Fitting a minibinder to a 2'-5' RNA ligase family protein

This site on a 2'-5' RNA ligase family protein from Micrococcaceae mixes charged side chains, histidines, nonpolar patches and exposed backbone. A binder has to cover the greasy parts while giving each polar group it buries a partner to replace water.

Target sequence: MRSIELVFDSSTDALVRADWARLEAAGLPSLAAHTSPSNSPHITLAAGLDLQAAQEGPWQMLPVDVVFSGAIVFPAGAGRYVLARSVLLTPGLLDLHATLHRDLGGALPLTLPGAWTPHVTISRRIPGHQLGAAMDLLDLRVEGSCTAARLWDSSTKTVTLLGGAAWEGRPEPRPTG

Starting binder, 74 residues: REAREKLKELLDKYADEQEDDEDADFLYELFDNPTNPEDLLEYAAIFIQYLDEMKDPEFLQKAVEIFAELAEED

In silico complex, binder last:
Amino acid sequence: MRSIELVFDSSTDALVRADWARLEAAGLPSLAAHTSPSNSPHITLAAGLDLQAAQEGPWQMLPVDVVFSGAIVFPAGAGRYVLARSVLLTPGLLDLHATLHRDLGGALPLTLPGAWTPHVTISRRIPGHQLGAAMDLLDLRVEGSCTAARLWDSSTKTVTLLGGAAWEGRPEPRPTG
Amino acid sequence: REAREKLKELLDKYADEQEDDEDADFLYELFDNPTNPEDLLEYAAIFIQYLDEMKDPEFLQKAVEIFAELAEED
Repeated sequence: MRSIELVFDSSTDALVRADWARLEAAGLPSLAAHTSPSNSPHITLAAGLDLQAAQEGPWQMLPVDVVFSGAIVFPAGAGRYVLARSVLLTPGLLDLHATLHRDLGGALPLTLPGAWTPHVTISRRIPGHQLGAAMDLLDLRVEGSCTAARLWDSSTKTVTLLGGAAWEGRPEPRPTG
Repeated sequence: REAREKLKELLDKYADEQEDDEDADFLYELFDNPTNPEDLLEYAAIFIQYLDEMKDPEFLQKAVEIFAELAEED
């Protein structure tokens, strides 16, 4: 599966990682338990099996402001859920997403304009009875910034920078070759 | 109906084996979305293509069997 993702500036990245750390410290399922170098806070713009990422996407529109407002859950089977911060559909973010999808082929239906619910994942496959405790640890209204876009390919486990200015203080060191 | 439930059960088993796999989240959104039979058949085909790309022959075989059942309920 390939996905096109927005990533954050240093302060917004740290805010989401702090959410992950607070859930872990409370004994709740958390993304902080995942040590993969590719495990970074992100907003998925598009996902698909044959997703074709153009290098000339809408990335000149970066940076864009983001507003986290409230929480949202998605089903994850067997009485479990994805818990995420809900992201407001601000004009800047909407324009970026729509511009991306004008020439993009192979995107899954729920990532398309009109069906897209922007979010940043806090916990995957959390039991329903733990949702309240998890939400109590979140400051449900915060502002941030997206500064870069990346392509994630789960079949090859690769990350490719698509555009914008990657945050240099990111936990993963710069590649030497 | 019955084939949709089998498909969801297969996805549940797959997701239990893939603890860190955000891909399962996208697939869950597909299967929980419309009740339209044409969309469900398309989503099953997407799952089959996904399992083939991930080189998972056991789950792939089960998904193909469910797809055949979906096509016959037509």

Every structure and binding outcome here is a prediction, with no experimental measurement behind it. Each variant is made from, and compared with, the working design, meaning the best one so far. Edits are always to the binder.

1. Problem: Binder A15, in the first helix, grazes target R125. What does A15→P do? Solution: It is predicted to weaken binding greatly and is dropped. No reliable bound arrangement emerges, plausibly because proline lacks the backbone NH that a helix uses for hydrogen bonding.

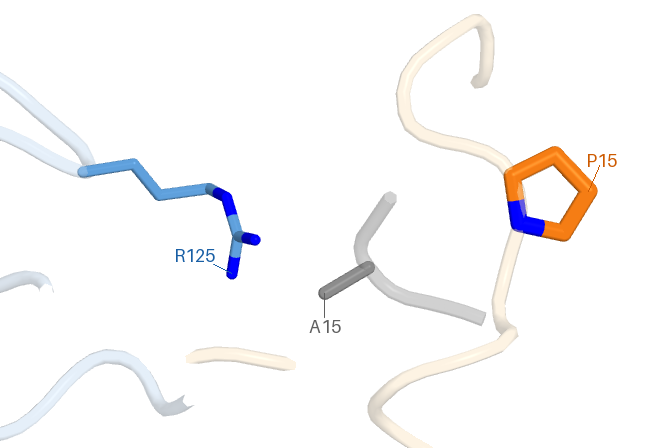
A15→P laid onto the earlier design's pose near target R125, with the old side chain gray, the new one orange and the target blue. In every panel, a dashed line is a polar contact in that particular model; the discussion ignores those that don't recur across predictions.

2. Problem: Binder D12, also in the first helix, brushes target G77 and A78. How does D12→A fare? Solution: Expected affinity hardly moves, so D12 stays. Alanine rests against G77 and several contacts shift elsewhere, suggesting that the carboxylate contributes little in this pose.

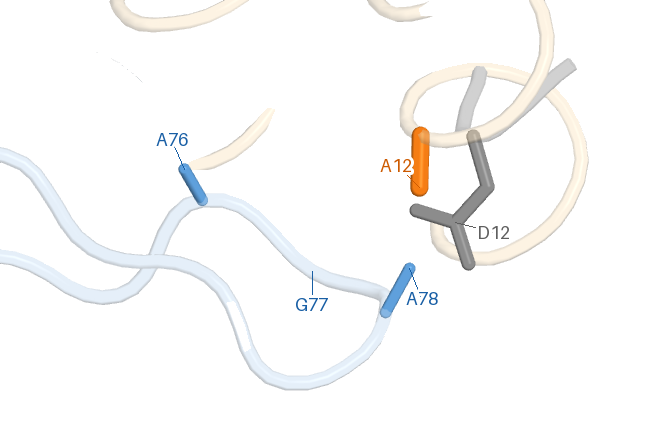
D12→A beside target A76, G77 and A78.

3. Problem: What follows from D16→T, where the first-helix aspartate forms a salt bridge with target R125? Solution: Predicted binding is about the same, and D16 remains. Threonine only skims R125, so this ion pair may be worth little more than the hydration it costs.

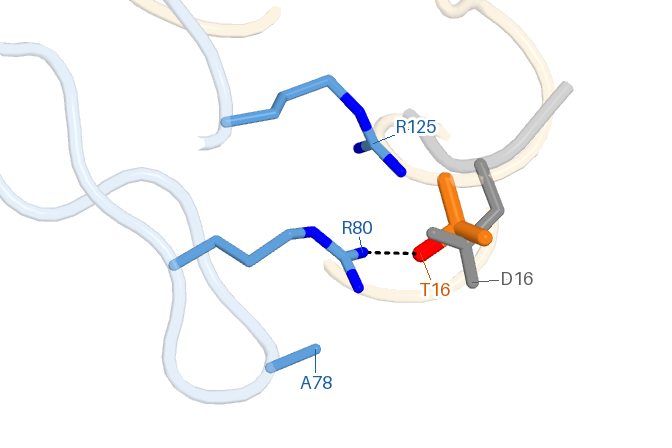
D16→T with target A78, R80 and R125.

4. Problem: Binder M54, in the third helix, leans on target S155. What about M54→L? Solution: The edit is expected to reduce affinity and is set aside. The binder's placement becomes uncertain; perhaps branched leucine cannot match the reach of flexible methionine.

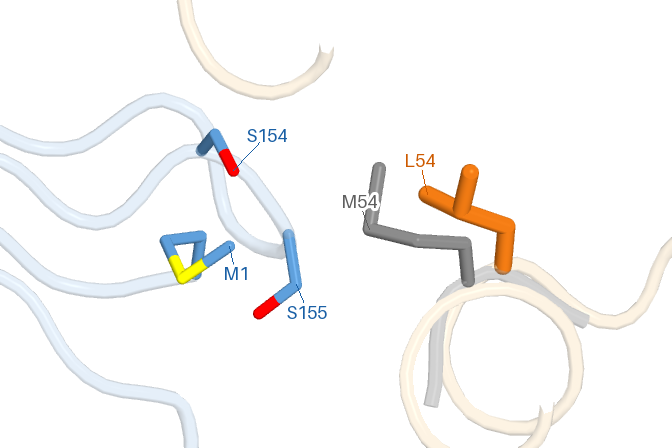
M54→L near target M1, S154 and S155.

5. Problem: Binder loop residue D21 grazes target R124, second-helix L30 meets target P109, and third-helix E53 touches target S155 and hydrogen-bonds to the target's M1 backbone. What does D21→E/L30→I/E53→F bring? Solution: It is predicted to diminish binding sharply and is discarded. No dependable complex forms in the model. Phenylalanine cannot keep the hydrogen bond, but any of the edits could be responsible.

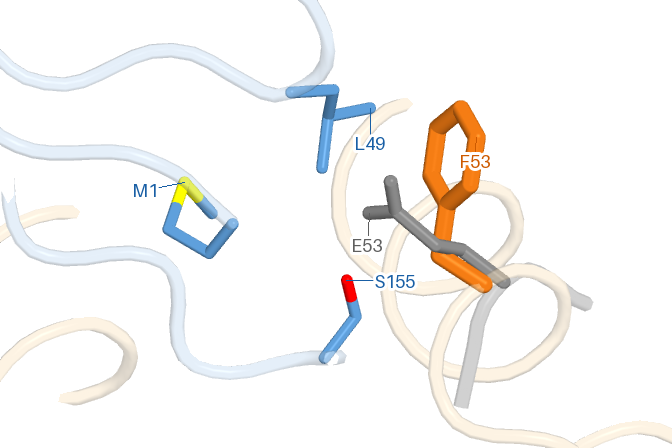
E53→F with target M1, L49 and S155.

6. Problem: Binder loop residue D20 hydrogen-bonds to target H34. In the second helix, D23 hydrogen-bonds to target S154 and D25 pairs with target R124. How does D20→W/D23→W/D25→L compare? Solution: Predicted binding weakens greatly, so the aspartates stay. The pose is unresolved; trading small charged groups for nonpolar bulk probably strands polar partners and crowds the site.

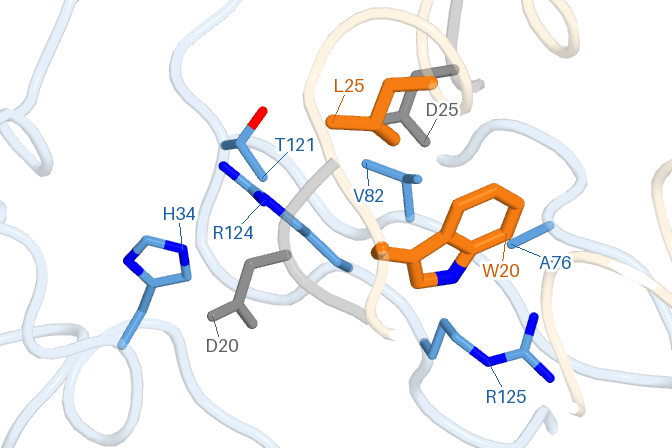
D25→L and D20→W among target H34, V82, R124 and R125.

7. Problem: Second-helix F26 nestles among target M1, T44, A47 and L108. What happens with F26→W? Solution: Little change in affinity is expected, and F26 is retained. Tryptophan keeps the other contacts while exchanging target M1 for T111, so the pocket seems to accept either ring.

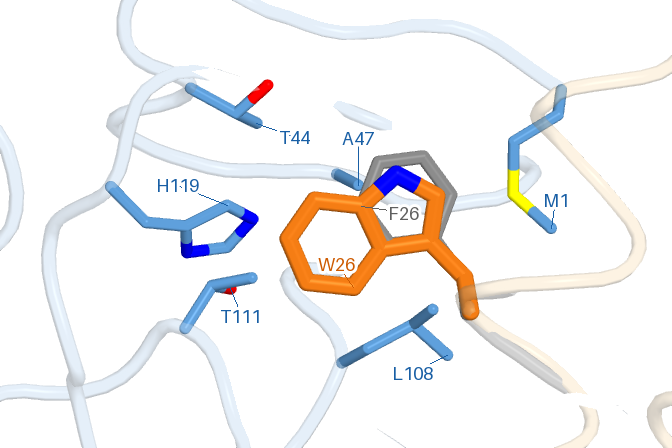
F26→W among target M1, T44, A47, L108, T111 and H119.

8. Problem: Binder loop residue N33 brushes target L110, third-helix Y43 has no regular partner, and E53 holds the target's M1 backbone. What comes of N33→I/Y43→H/E53→Y? Solution: The variant is expected to reduce affinity substantially and is left behind, with no trustworthy pose. An aromatic residue at position 53 is again a suspect, though never tested alone.

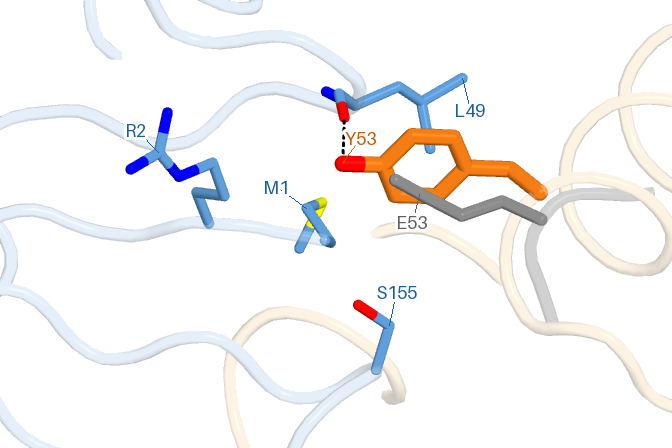
E53→Y near target M1, R2, L49 and S155.

9. Problem: Binder D20 engages target H34, L30 contacts target P109, and third-helix Q49 lies against target L49 while hydrogen-bonding to target D50. What does D20→E/L30→E/Q49→E do? Solution: It is predicted to weaken binding and is not kept. The new contacts are uncertain. Repulsion between binder E49 and target D50 is one possible cause.

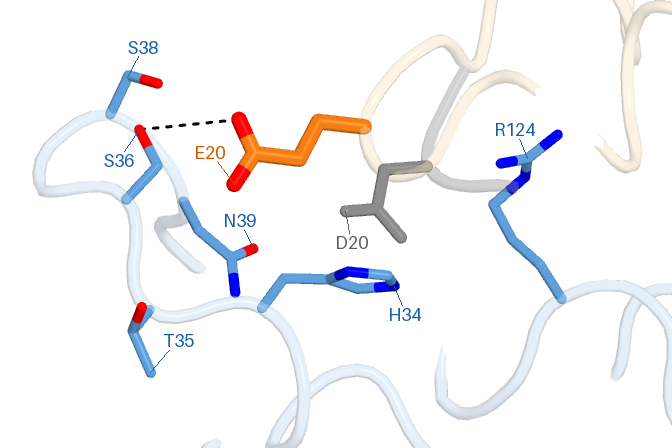
D20→E near target H34, S36, N39 and R124.

10. Problem: Second-helix Y28 covers target A76 and G77 and hydrogen-bonds to the A76 backbone. How does Y28→F turn out? Solution: This edit is predicted to strengthen binding and enters the working design. The ring covers the same residues without the hydrogen bond, while binder D12 gains a salt bridge to target R125. The hydroxyl may not have repaid the cost of leaving water.

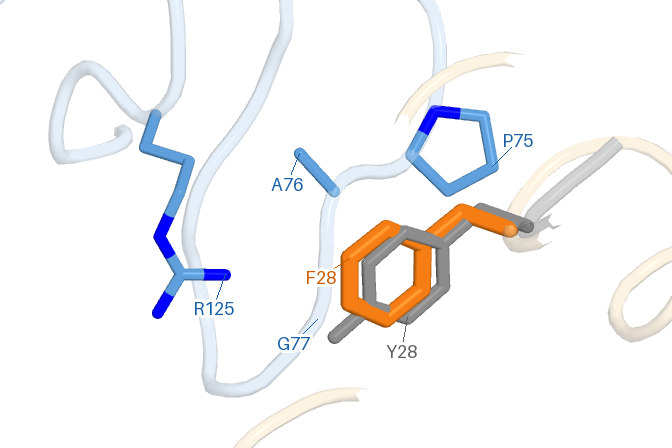
Y28→F with target P75, A76, G77 and R125.

11. Problem: Binder D12 now pairs with target R125, second-helix E29 meets target F74 and L110, and L30 skims target L108 through L110. What about D12→S/E29→R/L30→E? Solution: Together they are expected to enhance affinity, and all carry forward. S12 hydrogen-bonds to the target's A76 backbone, R29 lies against target F74, and E30 rests on target P109 and L110, hydrogen-bonding to the latter's backbone. These backbone bonds may anchor the binder, though no single edit can take the credit.

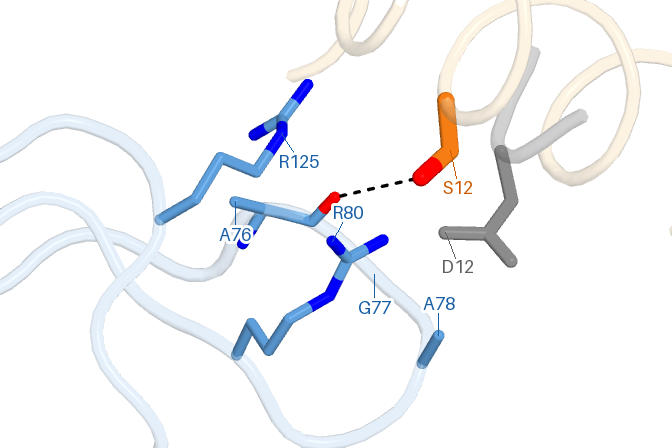
D12→S near target A76, G77, A78, R80 and R125.

12. Problem: Binder S12 holds the target's A76 backbone, second-helix E22 hydrogen-bonds to target T121, and M54 covers target S154 and S155. What follows from S12→G/E22→D/M54→L? Solution: A large loss of affinity is predicted, so the working design stands. G12 loses its hold, L54 scarcely reaches its neighbors, and D22 hydrogen-bonds to target H42 but sits near the negative target E5. Lost contacts and repulsion may add up.

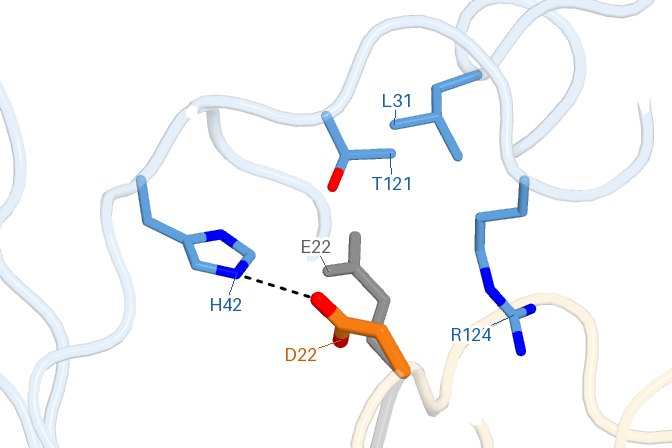
E22→D among target L31, H42, T121 and R124.

13. Problem: Second-helix D32 grazes target P75, while K8 and A45, in the binder's first and third helices, make no lasting target contact. How does K8→E/D32→S/A45→Q fare? Solution: It is predicted to boost binding and becomes the working design. Binder E22 gains a hydrogen bond to target H42, but none of the new side chains steadily touches the target, so their contacts do not explain the gain.

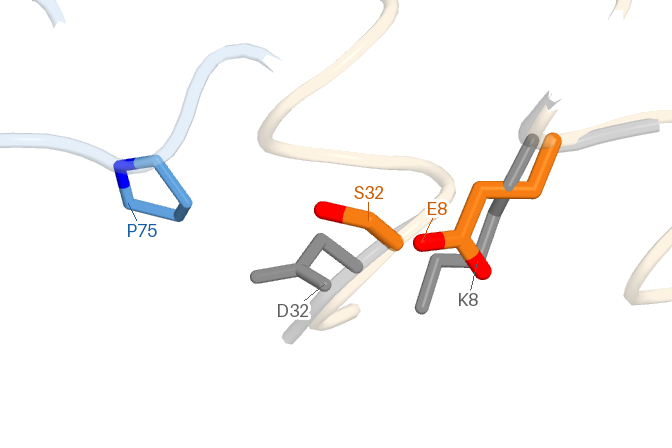
D32→S and K8→E with target P75.

14. Problem: Binder E53 hydrogen-bonds to the target's M1 backbone, close to the like charge of target D50. What does E53→Q change? Solution: Predicted binding stays level, and E53 remains. Glutamine keeps the backbone bond, adds one to D50 and touches target L49. That tidier chemistry leaves the flat result unexplained.

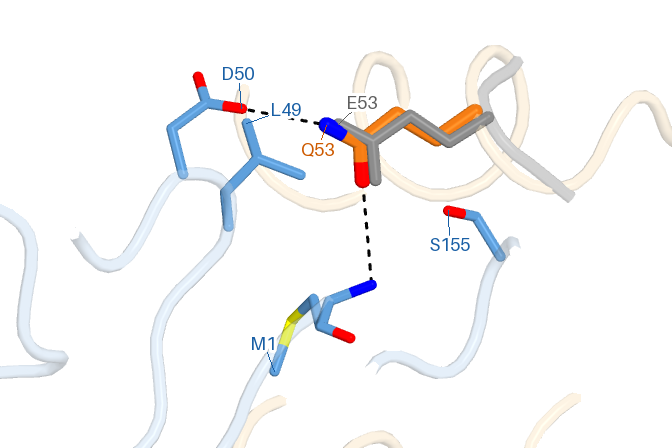
E53→Q with target M1, L49, D50 and S155.

15. Problem: Binder P57, in the fourth helix, has no consistent target partner. What about P57→E? Solution: Affinity is expected to be much the same, and the edit is passed over. Glutamate finds no partner either, which probably accounts for this.

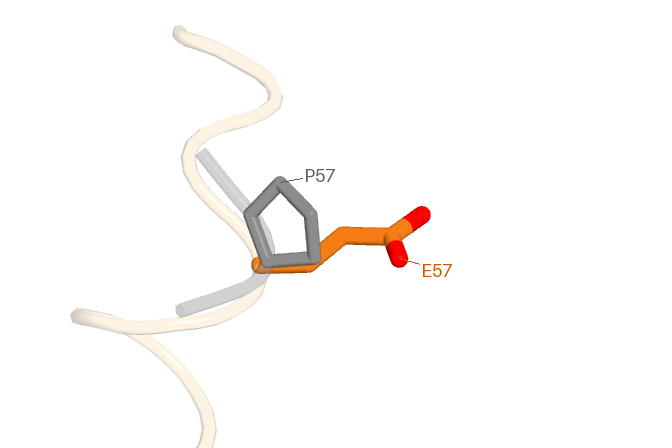
P57→E in the binder.

16. Problem: Binder loop residue N36 lightly touches target P109. What happens with N36→F? Solution: It is predicted to diminish binding greatly and is dropped. The ring finds no stable contact, and the neighboring binder T35 loses touch with P109. The loop may shift, since asparagine suits turn geometries that phenylalanine adopts less readily.

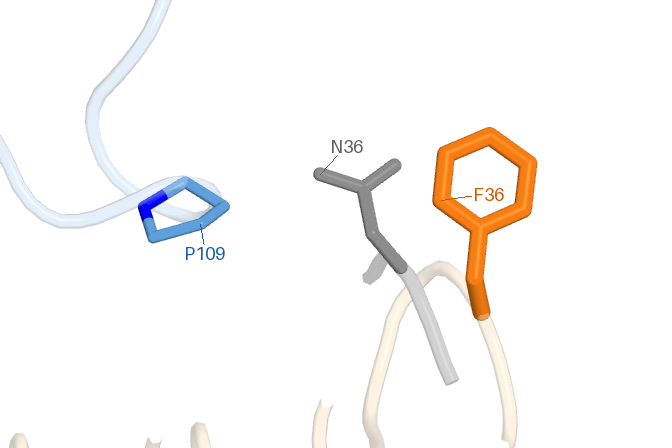
N36→F near target P109.

17. Problem: Second-helix A24 makes no sustained contact with the target. How does A24→P compare? Solution: Expected affinity falls steeply, so A24 stays. Proline makes no steady contact itself, but binder S12, A15 and D21 lose hydrogen bonds to target A76, R124 and W152, respectively. A distorted helix is a likely cause.

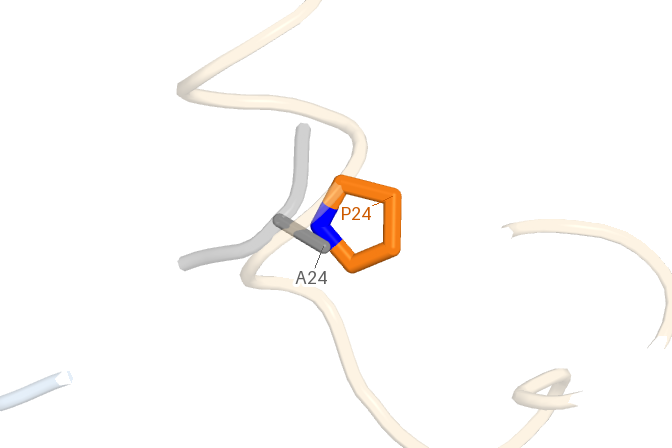
A24→P in the binder.

18. Problem: First-helix R4 has no persistent target contact. What does R4→K do? Solution: Predicted binding is essentially unchanged, and R4 is kept. Lysine also stays off the interface and preserves the charge, so the target presumably senses little difference.

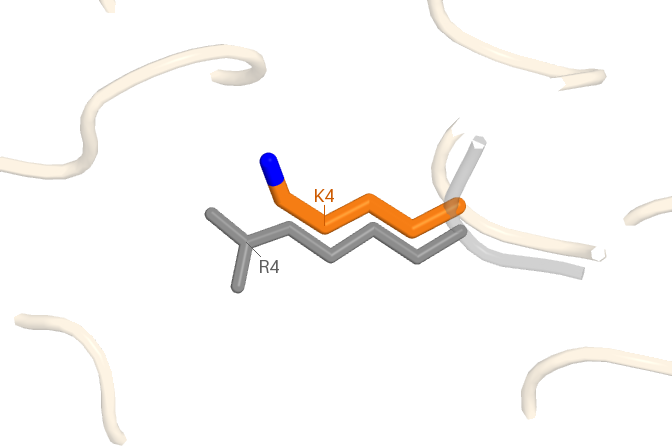
R4→K in the binder.

The best design is variant 13, which carries K8→E/D12→S/Y28→F/E29→R/L30→E/D32→S/A45→Q. It is predicted to bind far more strongly than the starting design, with a confidently modelled interface.

Final sequence: REAREKLEELLSKYADEQEDDEDADFLFREFSNPTNPEDLLEYAQIFIQYLDEMKDPEFLQKAVEIFAELAEED

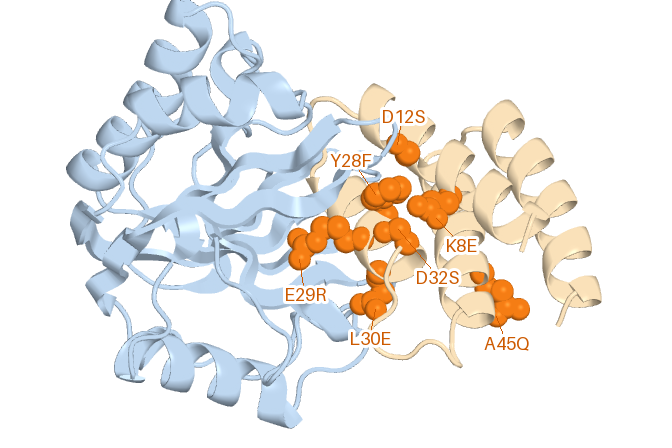
The whole final complex, with the target pale blue, the binder pale orange and side chains that differ from the start as orange spheres.

What does this target want from a binder? The predictions favor a second helix that presents two aromatic rings. F26 sits among target T44, A47, L110, T111 and H119, and tryptophan does about as well at that position. Position 28 covers target P75 through G77, where phenylalanine is preferred to tyrosine. Around these rings, the favored combination has S12 and E30 hydrogen-bonding to target backbone and R29 lying against target F74.

The predictions also favor keeping the binder's acidic stretch. D20 pairs with target K157, D21 and D23 hydrogen-bond to target S154, E22 reaches target H42, and D25 pairs with target R124 and R125. On the third helix, glutamate or glutamine at 53 holds the target's M1 backbone, and methionine is preferred to leucine at 54.

The models disfavor proline at helical positions 15 and 24 and phenylalanine at loop position 36, even though these positions have little direct contact with the target. Nonpolar bulk in the acidic stretch and aromatic rings at 53 also look best avoided, although that evidence comes only from combined edits.